Biochemist: The target is a carboxymuconolactone decarboxylase-like domain-containing protein from Pseudomonadota: MKKDESYERGRAMRFDMFGEPGVASLDHADDFSEPLQDLVTRLCFGDVWSRPGLDRKTRSMLTIAILVGQSRPDQLRNHINGALANGVTKEEIREILLHATLYVGLPAGTDSWRHAREALQAADAY

The starting nanobody, numbered sequentially along its chain, is: DVQLVESGGGLVQPGGSLRLSCAASESTSLIFSVAWYRQGPGEQRELVAVILSDGRANYADSVKGRFTISRDNAKNMVYLLMSNLRPEDTAVYYCNRIAGKPWGQGTQVTVSS

A model of the two together, with the target as the first chain:
């Protein structure tokens, strides 16, 4: 894995958004997991998330909506924490869930409200 | 995880001001987003303000326009300036990262005449 400028930006952003747990997989990557951690750290956070065209708050809002549509509860919980760290409010998360529910359908949408409540409660932000 | 230490609480009259401070307990750089929370008597802990590593801030509706969160990178400190305090702002105030554990001891703010 290249520890270039993209790596340093990406690791710093993962830490800023998710804390020590957010970089544990990166710092303890083995031969099997290294290509995934390279992709997530350098390309995802170092290159795309760091682009100035959308700020981190906006990127978190988009990511939440996508994860609602994909029905990915573990990733949704992680990104609700990241969104709070990027300045998204509880009220804005409610608006995102409401909007996304109209477009993803009631089963996936409704499930996402429970997962978001659990994440917000765990962050002492409900 | 980095443990953070709160200070600056006290007794103040309604309409008064206080500045709370948040520091890393082991001289670790505060390079992540920091949040202030509060917990009133018999209440759940609530998120009050978040400051991002780049200095942008966000606030709960209940404190907008009255509270200002800031950071001083040179001193590795985060502050919460509370103005126009009301009795309902009485609480123990905590700083932490989002979903961080453990919590510090907090700092008591009491607003009473």
């Amino acid at each position: 894995m290249k520890k270039d400028e993209s790596y340093e930006r990406g690791r710093a952003m993962r830490f800023d958004m998710f804390g020590e747990p957010g970089v544990a997989s990166l710092d303890h990557a083995d031969d099997f997991s290294e290509p995934l951690q390279d992709l997530v750290t350098r390309l995802c956070f170092g290159d795309v998330w760091s682009r100035p065209g959308l700020d981190r708050k906006t990127r978190s809002m988009l990511t939440i909506a996508i994860l609602v549509g994909q029905s990915r509860p573990d990733q949704l919980r992680n990104h609700i924490n990241g969104a709070l760290a990027n300045g998204v409010t509880k009220e804005e998360i409610r608006e995102i869930l409401l909007h996304a529910t109209l477009y993803v359908g009631l089963p996936a949408g409704t499930d996402s409200w429970r997962h978001a409540r659990e994440a917000l409660q765990a962050a002492d932000a409900y | 995880d980095v443990q953070l230490v709160e200070s600056g609480g006290g007794l103040v009259q309604p309409g008064g001001s206080l500045r709370l401070s948040c520091a890393a307990s082991e001289s670790t750089s505060l390079i992540f987003s920091v949040a202030w929370y509060r917990q009133g008597p018999g209440e759940q802990r609530e998120l009050v303000a978040v400051i991002l590593s780049d200095g942008r801030a966000n606030y709960a509706d209940s404190v907008k326009g009255r509270f200002t969160i800031s950071r001083d990178n040179a001193k590795n400190m985060v502050y919460l300036l509370m103005s126009n305090l009301r009795p309902e702002d009485t609480a123990v105030y905590y700083c932490n990262r989002i979903a961080g554990k453990p919590w510090g001891q907090g700092t008591q703010v009491t607003v009473s005449s």

Structural biologist: Every structure and outcome here is a computed prediction, and none is an assay result.

Biochemist: The first round pairs S33A with Y59D. In the binder's CDR1, Ser33 hydrogen-bonds to the target's Asp16 and Ala85 backbone, while Tyr59 in CDR2 has no steady contact. Worth it?

Structural biologist: Probably, yes. A gain in binding is predicted, and this becomes the incumbent. Ala33 keeps a backbone hydrogen bond to Asp16, and Asp59 makes no steady contact. The binder's Val50 and Leu52 now reach Ala85, though its Arg56 loses a salt bridge to the target's Asp55. A smaller residue 33 may let the surfaces settle together, but neither mutation is tested alone.

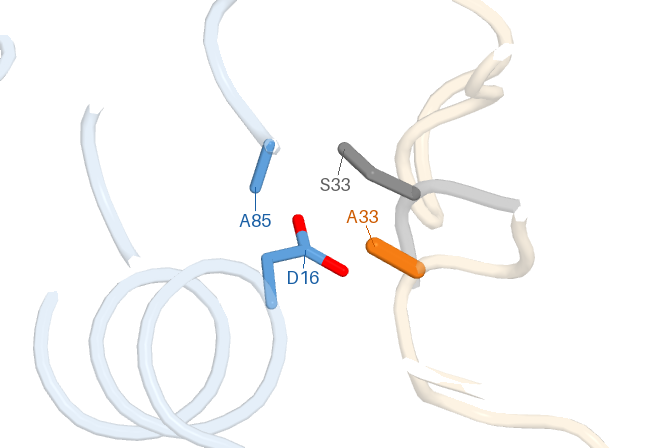
S33A beside Asp16 and Ala85, with the old side chain gray, the new one orange and target residues blue. Here and below, any dashes link polar atoms that lie close in one sampled model; the description keeps to bonds found in a majority of the models.

Biochemist: Next come D54R and R56K in CDR2. The binder's Asp54 forms a salt bridge with the target's Arg56, which the binder's own Arg56 also lies against. Which way does predicted affinity shift?

Structural biologist: Downward; it likely drops. Arg54 only grazes the target's Asp16, and Lys56 has no steady partner. Replacing the acid beside a target arginine with a positive charge is the probable cost.

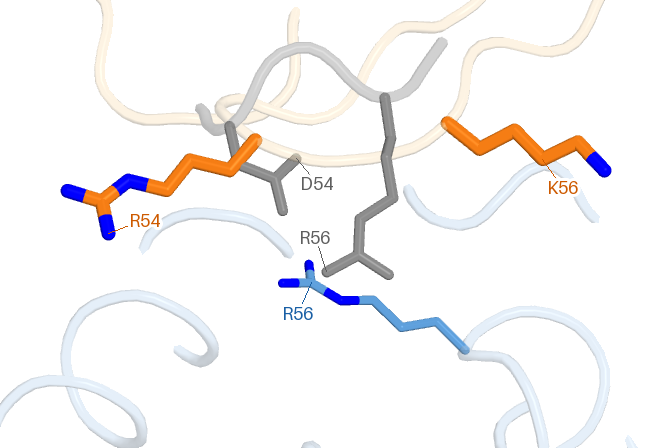
D54R and R56K near the target's Arg56.

Biochemist: Leu52 in CDR2 rests on the target's Asp16, Arg56 and Ala85, and Ala99 in CDR3 on its Ala123. Do L52Q and A99V reduce predicted affinity?

Structural biologist: Yes, it seems to decrease, and the binder docks differently. Gln52 hydrogen-bonds to the target's Glu8 and Ala12, while Val99 meets its Arg9 and Met13. Branched valine may fit poorly against Ala123.

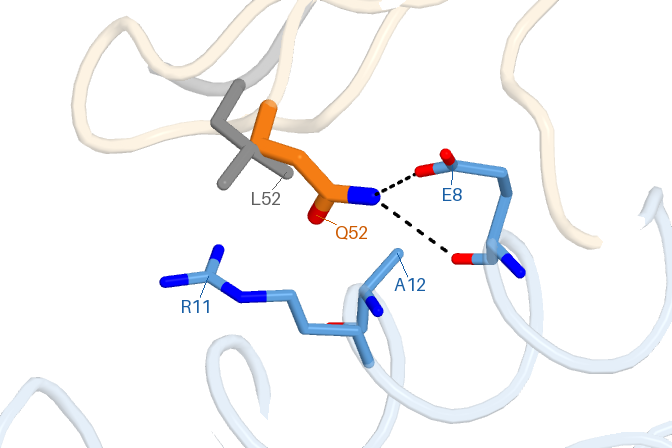
L52Q with the target's Glu8, Arg11 and Ala12, the old binder laid onto the new pose.

Biochemist: Are L52F and I98P expected to be tolerated? Leu52 has those same contacts, and Ile98 in CDR3 nestles against the target's Asn81, Leu84 and Ala85.

Structural biologist: No, much predicted affinity is lost, and no reliable pose emerges. Proline could distort CDR3 and forfeit isoleucine's packing, or phenylalanine could crowd its site.

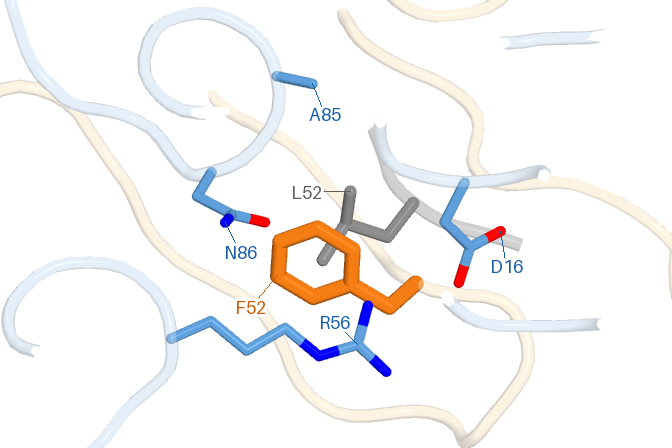
L52F among the target's Asp16, Arg56, Ala85 and Asn86.

Biochemist: Consider D54E with R97M. Asp54 pairs with the target's Arg56, and Arg97 in CDR3 lies on its Pro21. Worthwhile?

Structural biologist: Probably not; binding is predicted to fall steeply, leaving the placement uncertain. Glutamate keeps the charge but lengthens the reach, and methionine lacks arginine's charged tip. Either could matter.

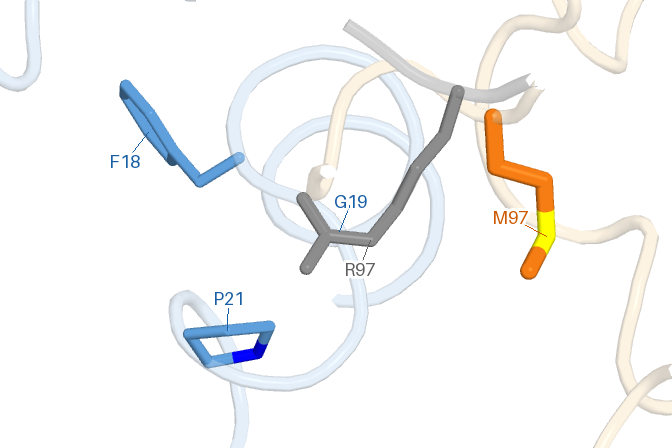
R97M overlaid on the earlier pose, near the target's Phe18, Gly19 and Pro21.

Biochemist: Predict the direction for I31W with L52Q. Ile31 in CDR1 touches the target's Phe15, and Leu52 still sits on Asp16, Arg56 and Ala85.

Structural biologist: Upward; affinity likely rises, making this the incumbent. Trp31 lies on Phe15, Gln52 hydrogen-bonds to the target's Asn86 backbone, and Ala33 adds a backbone-to-backbone bond with Asp16. A broad aromatic face and a well-placed amide could both help. Since L52Q fares worse alongside A99V, its partner mutation evidently matters.

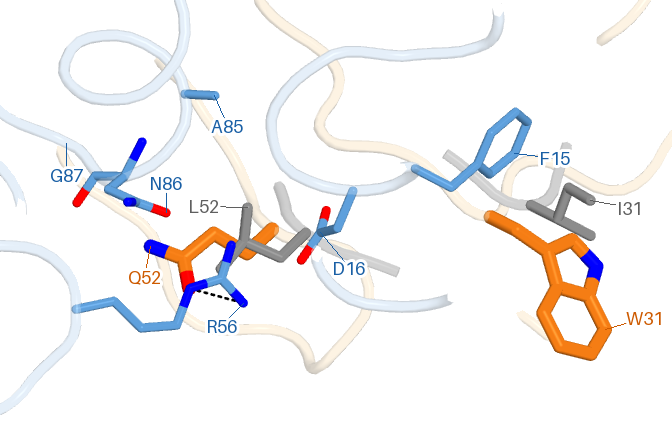
L52Q and I31W with the target's Phe15, Asp16, Arg56, Ala85, Asn86 and Gly87.

Biochemist: With Trp31 on Phe15 and Arg97 on Pro21, do W31F and R97K lower predicted affinity?

Structural biologist: Yes, it seems to decrease. Phe31 merely brushes the target's Phe15 and Asp16, and Lys97 hardly reaches its Glu20. Aromaticity and charge are preserved, so the larger, flat groups of tryptophan and arginine may be what counts.

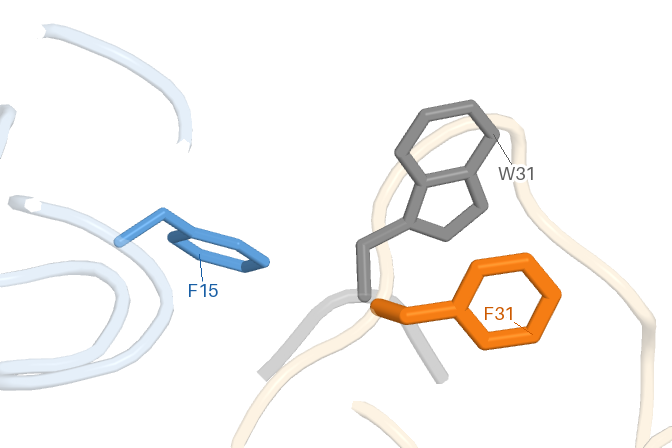
W31F beside the target's Phe15.

Biochemist: Gln52 bonds to the Asn86 backbone, and Lys101 in CDR3 forms a salt bridge with the target's Asp124. Do the predictions tolerate Q52A with K101Y?

Structural biologist: No, expected affinity falls sharply, with no trustworthy pose. Alanine's methyl cannot hydrogen-bond and tyrosine cannot replace the charge, so two polar anchors presumably go at once.

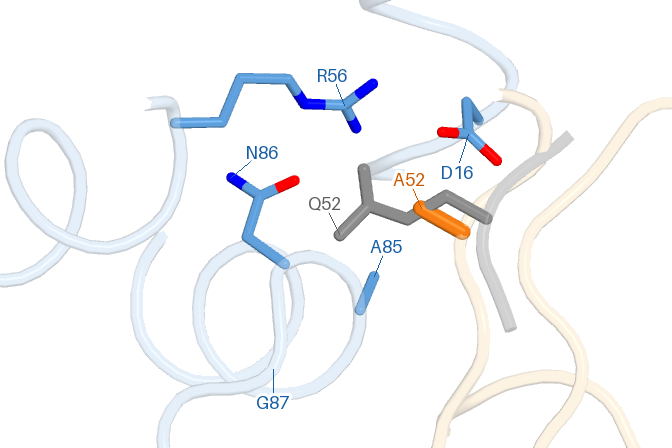
Q52A among the target's Asp16, Arg56, Ala85, Asn86 and Gly87.

Biochemist: What about R97Y with I98L? These CDR3 neighbors cover Pro21 and the Asn81, Leu84 and Ala85 patch, respectively. Worth making?

Structural biologist: Probably not; a large drop in binding is predicted, and the docking is unresolved. Leucine matches isoleucine's size but branches differently, which might spoil the fit. Losing Arg97 could equally be responsible.

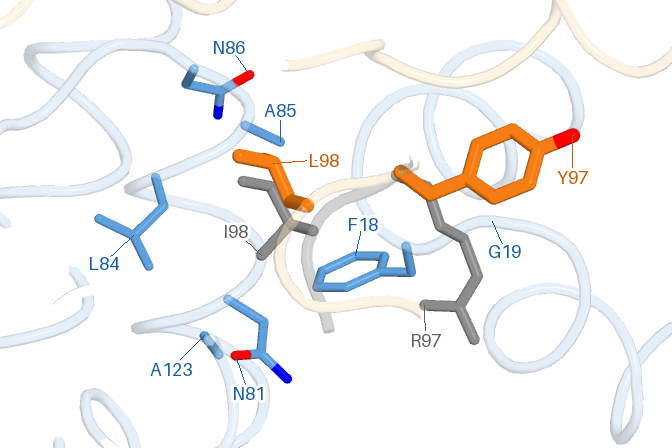
I98L and R97Y overlaid on the earlier pose, near target residues including Gly19, Asn81, Leu84 and Ala85.

Biochemist: Ala33 bonds through its backbone to Asp16 and touches Ala85, while Arg97 rests on Pro21. Where do A33W and R97L send predicted affinity?

Structural biologist: Far downward, with no dependable complex. Tryptophan probably cannot fit where the backbones approach so closely, although Arg97 is also gone.

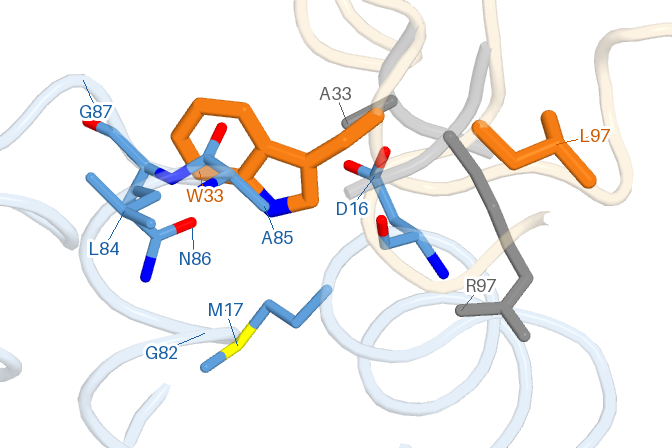
A33W and R97L overlaid on the earlier pose, near target residues including Asp16, Met17 and Ala85.

Biochemist: Phe32 in CDR1 lies against the target's Phe15 and Asp16, and Ile98 against Asn81, Leu84 and Ala85. Do F32L and I98V weaken predicted binding?

Structural biologist: Yes, it seems to weaken greatly, and the pose is in doubt. Both side chains stay hydrophobic but shrink, perhaps leaving gaps at both patches.

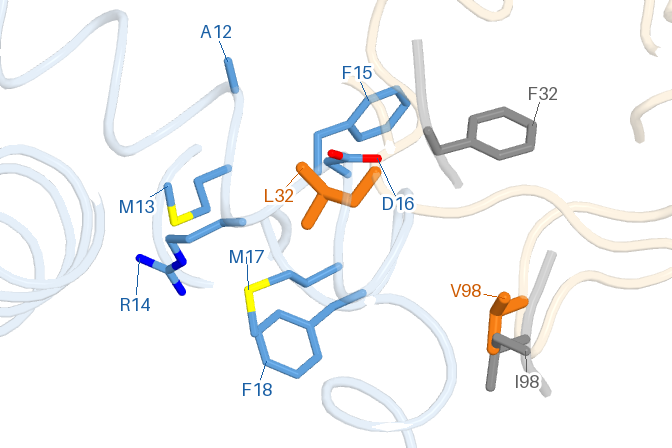
I98V and F32L overlaid on the earlier pose, with target residues Ala12 through Phe18.

Biochemist: Ala33 and Ile98 both touch the target's Ala85. Is A33W with I98Y expected to be tolerated?

Structural biologist: No, predicted affinity suffers badly, and no convincing arrangement appears. Two bulky rings would probably compete for room over that helix.

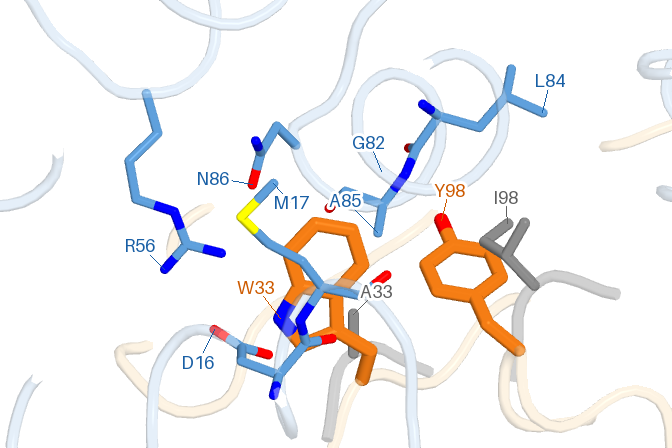
I98Y and A33W overlaid on the earlier pose, near target residues including Asp16, Leu84 and Ala85.

Biochemist: In CDR2, Ser53 hydrogen-bonds to Asp16 through both backbone and side chain, and Asn58 touches the target's Gly87. Are S53R and N58F worth it?

Structural biologist: Probably not; binding is predicted to fall, and the binder shifts position. Arg53 bonds to the target's Phe15 backbone, while Phe58 lands on its Asp4, Glu5 and Glu8. Arginine complements Asp16 in charge but may be too long to replace serine's hydroxyl.

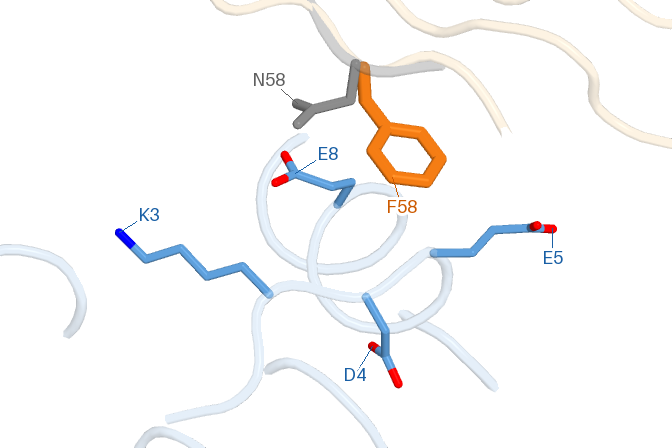
N58F with the target's Lys3, Asp4, Glu5 and Glu8, the old binder laid onto the new pose.

Biochemist: Call the direction for S53F with R97V, again starting from Ser53 on Asp16 and Arg97 on Pro21.

Structural biologist: Steeply downward in the prediction, without a credible pose. Phenylalanine's ring offers the carboxylate no hydroxyl, and valine may be too short to reach Pro21.

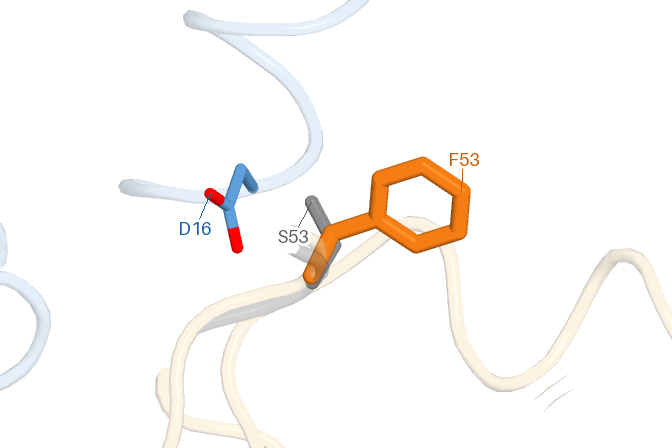
S53F overlaid on the earlier pose, beside the target's Asp16.

Biochemist: Phe32 and Ser53 both contact Asp16, and Phe32 also meets Phe15. Do F32W and S53R reduce predicted affinity?

Structural biologist: Yes, it seems to decrease greatly, and the binder cannot be placed with confidence. Enlarging both residues may overcrowd the space around Asp16.

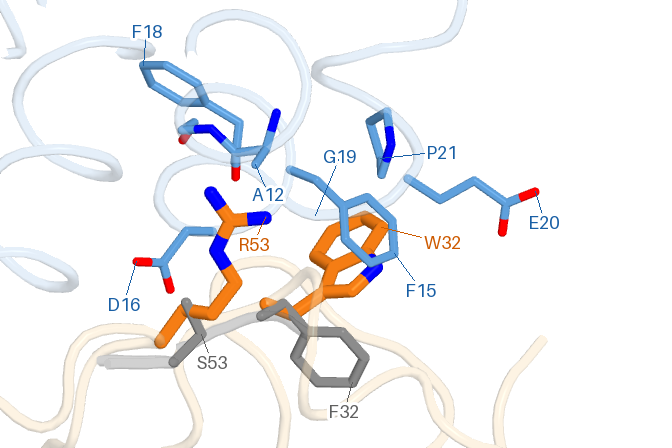
F32W and S53R overlaid on the earlier pose, near target residues including Phe15, Asp16 and Gly19.

Biochemist: Do the predictions tolerate F32Y with R97L, replacing the ring on Phe15 and Asp16 and the arginine on Pro21?

Structural biologist: No, much of the expected affinity goes, along with any clear pose. Tyrosine adds only a hydroxyl, which may lack room, but R97L alone might account for the loss.

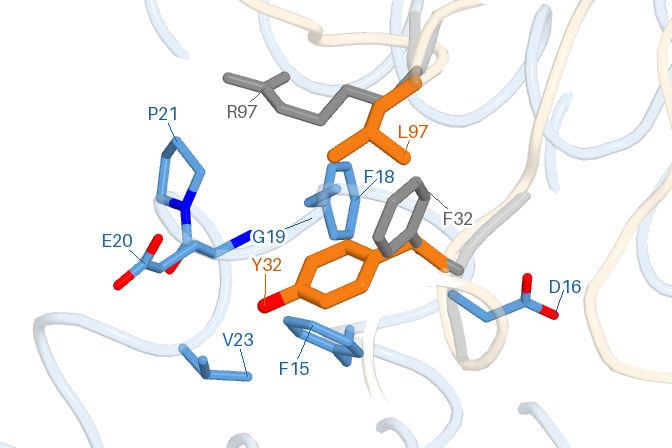
F32Y and R97L overlaid on the earlier pose, near target residues including Phe15, Asp16 and Pro21.

Biochemist: Now take F32H with N58T, where Phe32 touches Phe15 and Asp16, and Asn58 touches Gly87. Worth trying?

Structural biologist: Probably not; binding is predicted to fall a long way. His32 keeps Phe15 but loses Asp16, and Thr58 still meets Gly87. The smaller, more polar ring may pack less well, though these modest contact changes hardly explain so large a drop.

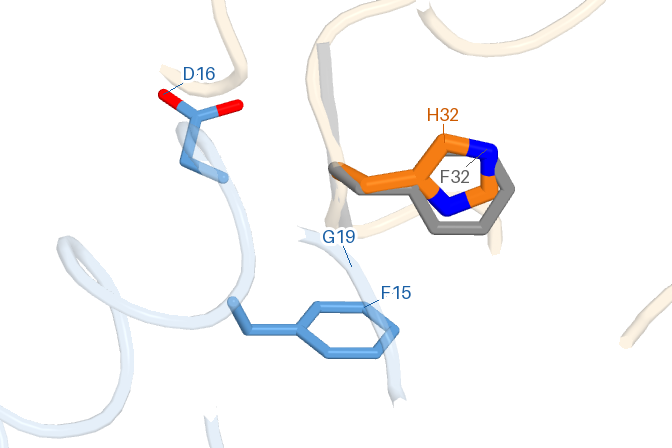
F32H beside the target's Phe15, Asp16 and Gly19.

Biochemist: The binder's Arg56 sits near the target's Arg56, and its Asp59 just grazes the target's Thr89. Predict the shift for R56T with D59Y.

Structural biologist: Upward; affinity likely rises, and this is the new incumbent. Neither Thr56 nor the restored Tyr59 makes a steady contact. The binder's Leu47 leaves the target's Ala125, and its Asp61 no longer sits close to the target's Glu91. Relief of like-charge repulsion is a plausible explanation, though the mutations are not separated.

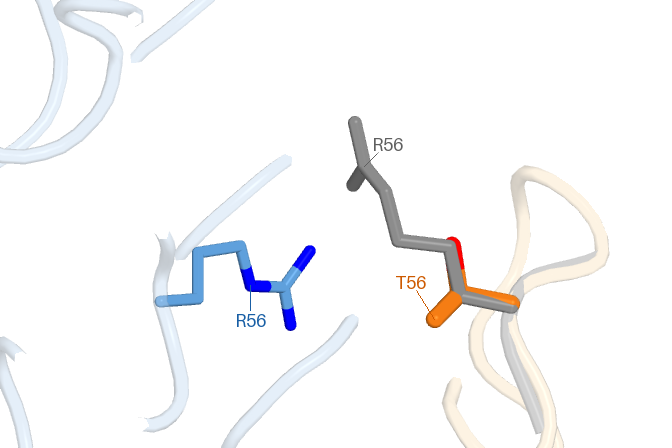
R56T near the target's Arg56.

Biochemist: With Ser53 bonded to Asp16 and Arg97 on Pro21, do S53K and R97D lower predicted affinity?

Structural biologist: Yes, it seems to decrease severely, and no pose is reliable. Lysine may overshoot Asp16, while Asp97 would put a short acid near the target's Glu20.

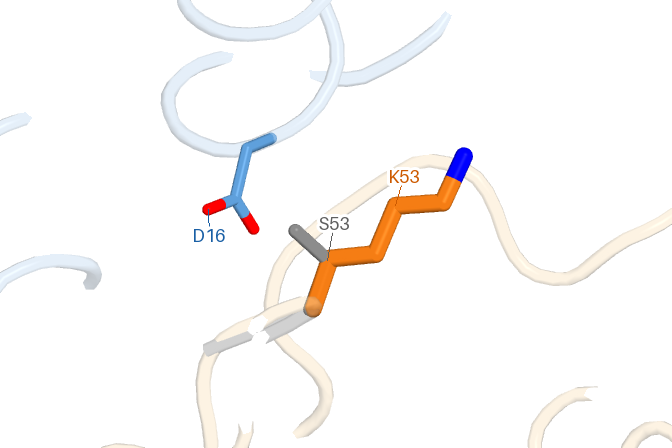
S53K overlaid on the earlier pose, beside the target's Asp16.

Biochemist: Which design is best overall?

Structural biologist: The one carrying I31W, S33A, L52Q and R56T, with position 59 back to tyrosine. It has a confidently modelled interface and is predicted to bind far better than the start: DVQLVESGGGLVQPGGSLRLSCAASESTSLWFAVAWYRQGPGEQRELVAVIQSDGTANYADSVKGRFTISRDNAKNMVYLLMSNLRPEDTAVYYCNRIAGKPWGQGTQVTVSS

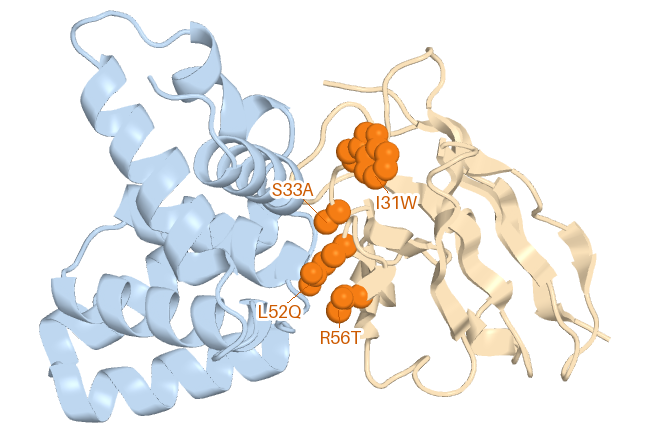
The final complex, with the target pale blue, the binder pale orange and side chains differing from the start as orange spheres.

Biochemist: So what does this target want from a binder?

Structural biologist: The predictions favor aromatic packing on its Phe15, supplied by Trp31 and Phe32, and small residues at its Asp16, where Ala33's backbone and Ser53 provide hydrogen bonds. Gln52 offers an amide to the target's Arg56 and Asn86 backbone, with Val50 on Ala85 and Asn58 on Gly87.

In CDR3, they favor Arg97 on Pro21, Ile98 against Asn81, Leu84 and Ala85, and a small Ala99 on Ala123. Lys101 supplies a positive charge for the target's Asp124, which the framework's Tyr37 and Trp103 also touch.

They disfavor bulk at binder positions 33 and 53, positive charge at 54 and 56 facing the target's Arg56, and even conservative replacements of Phe32, Arg97 or Ile98. Because every round changes a pair of residues, each single-position preference remains an inference.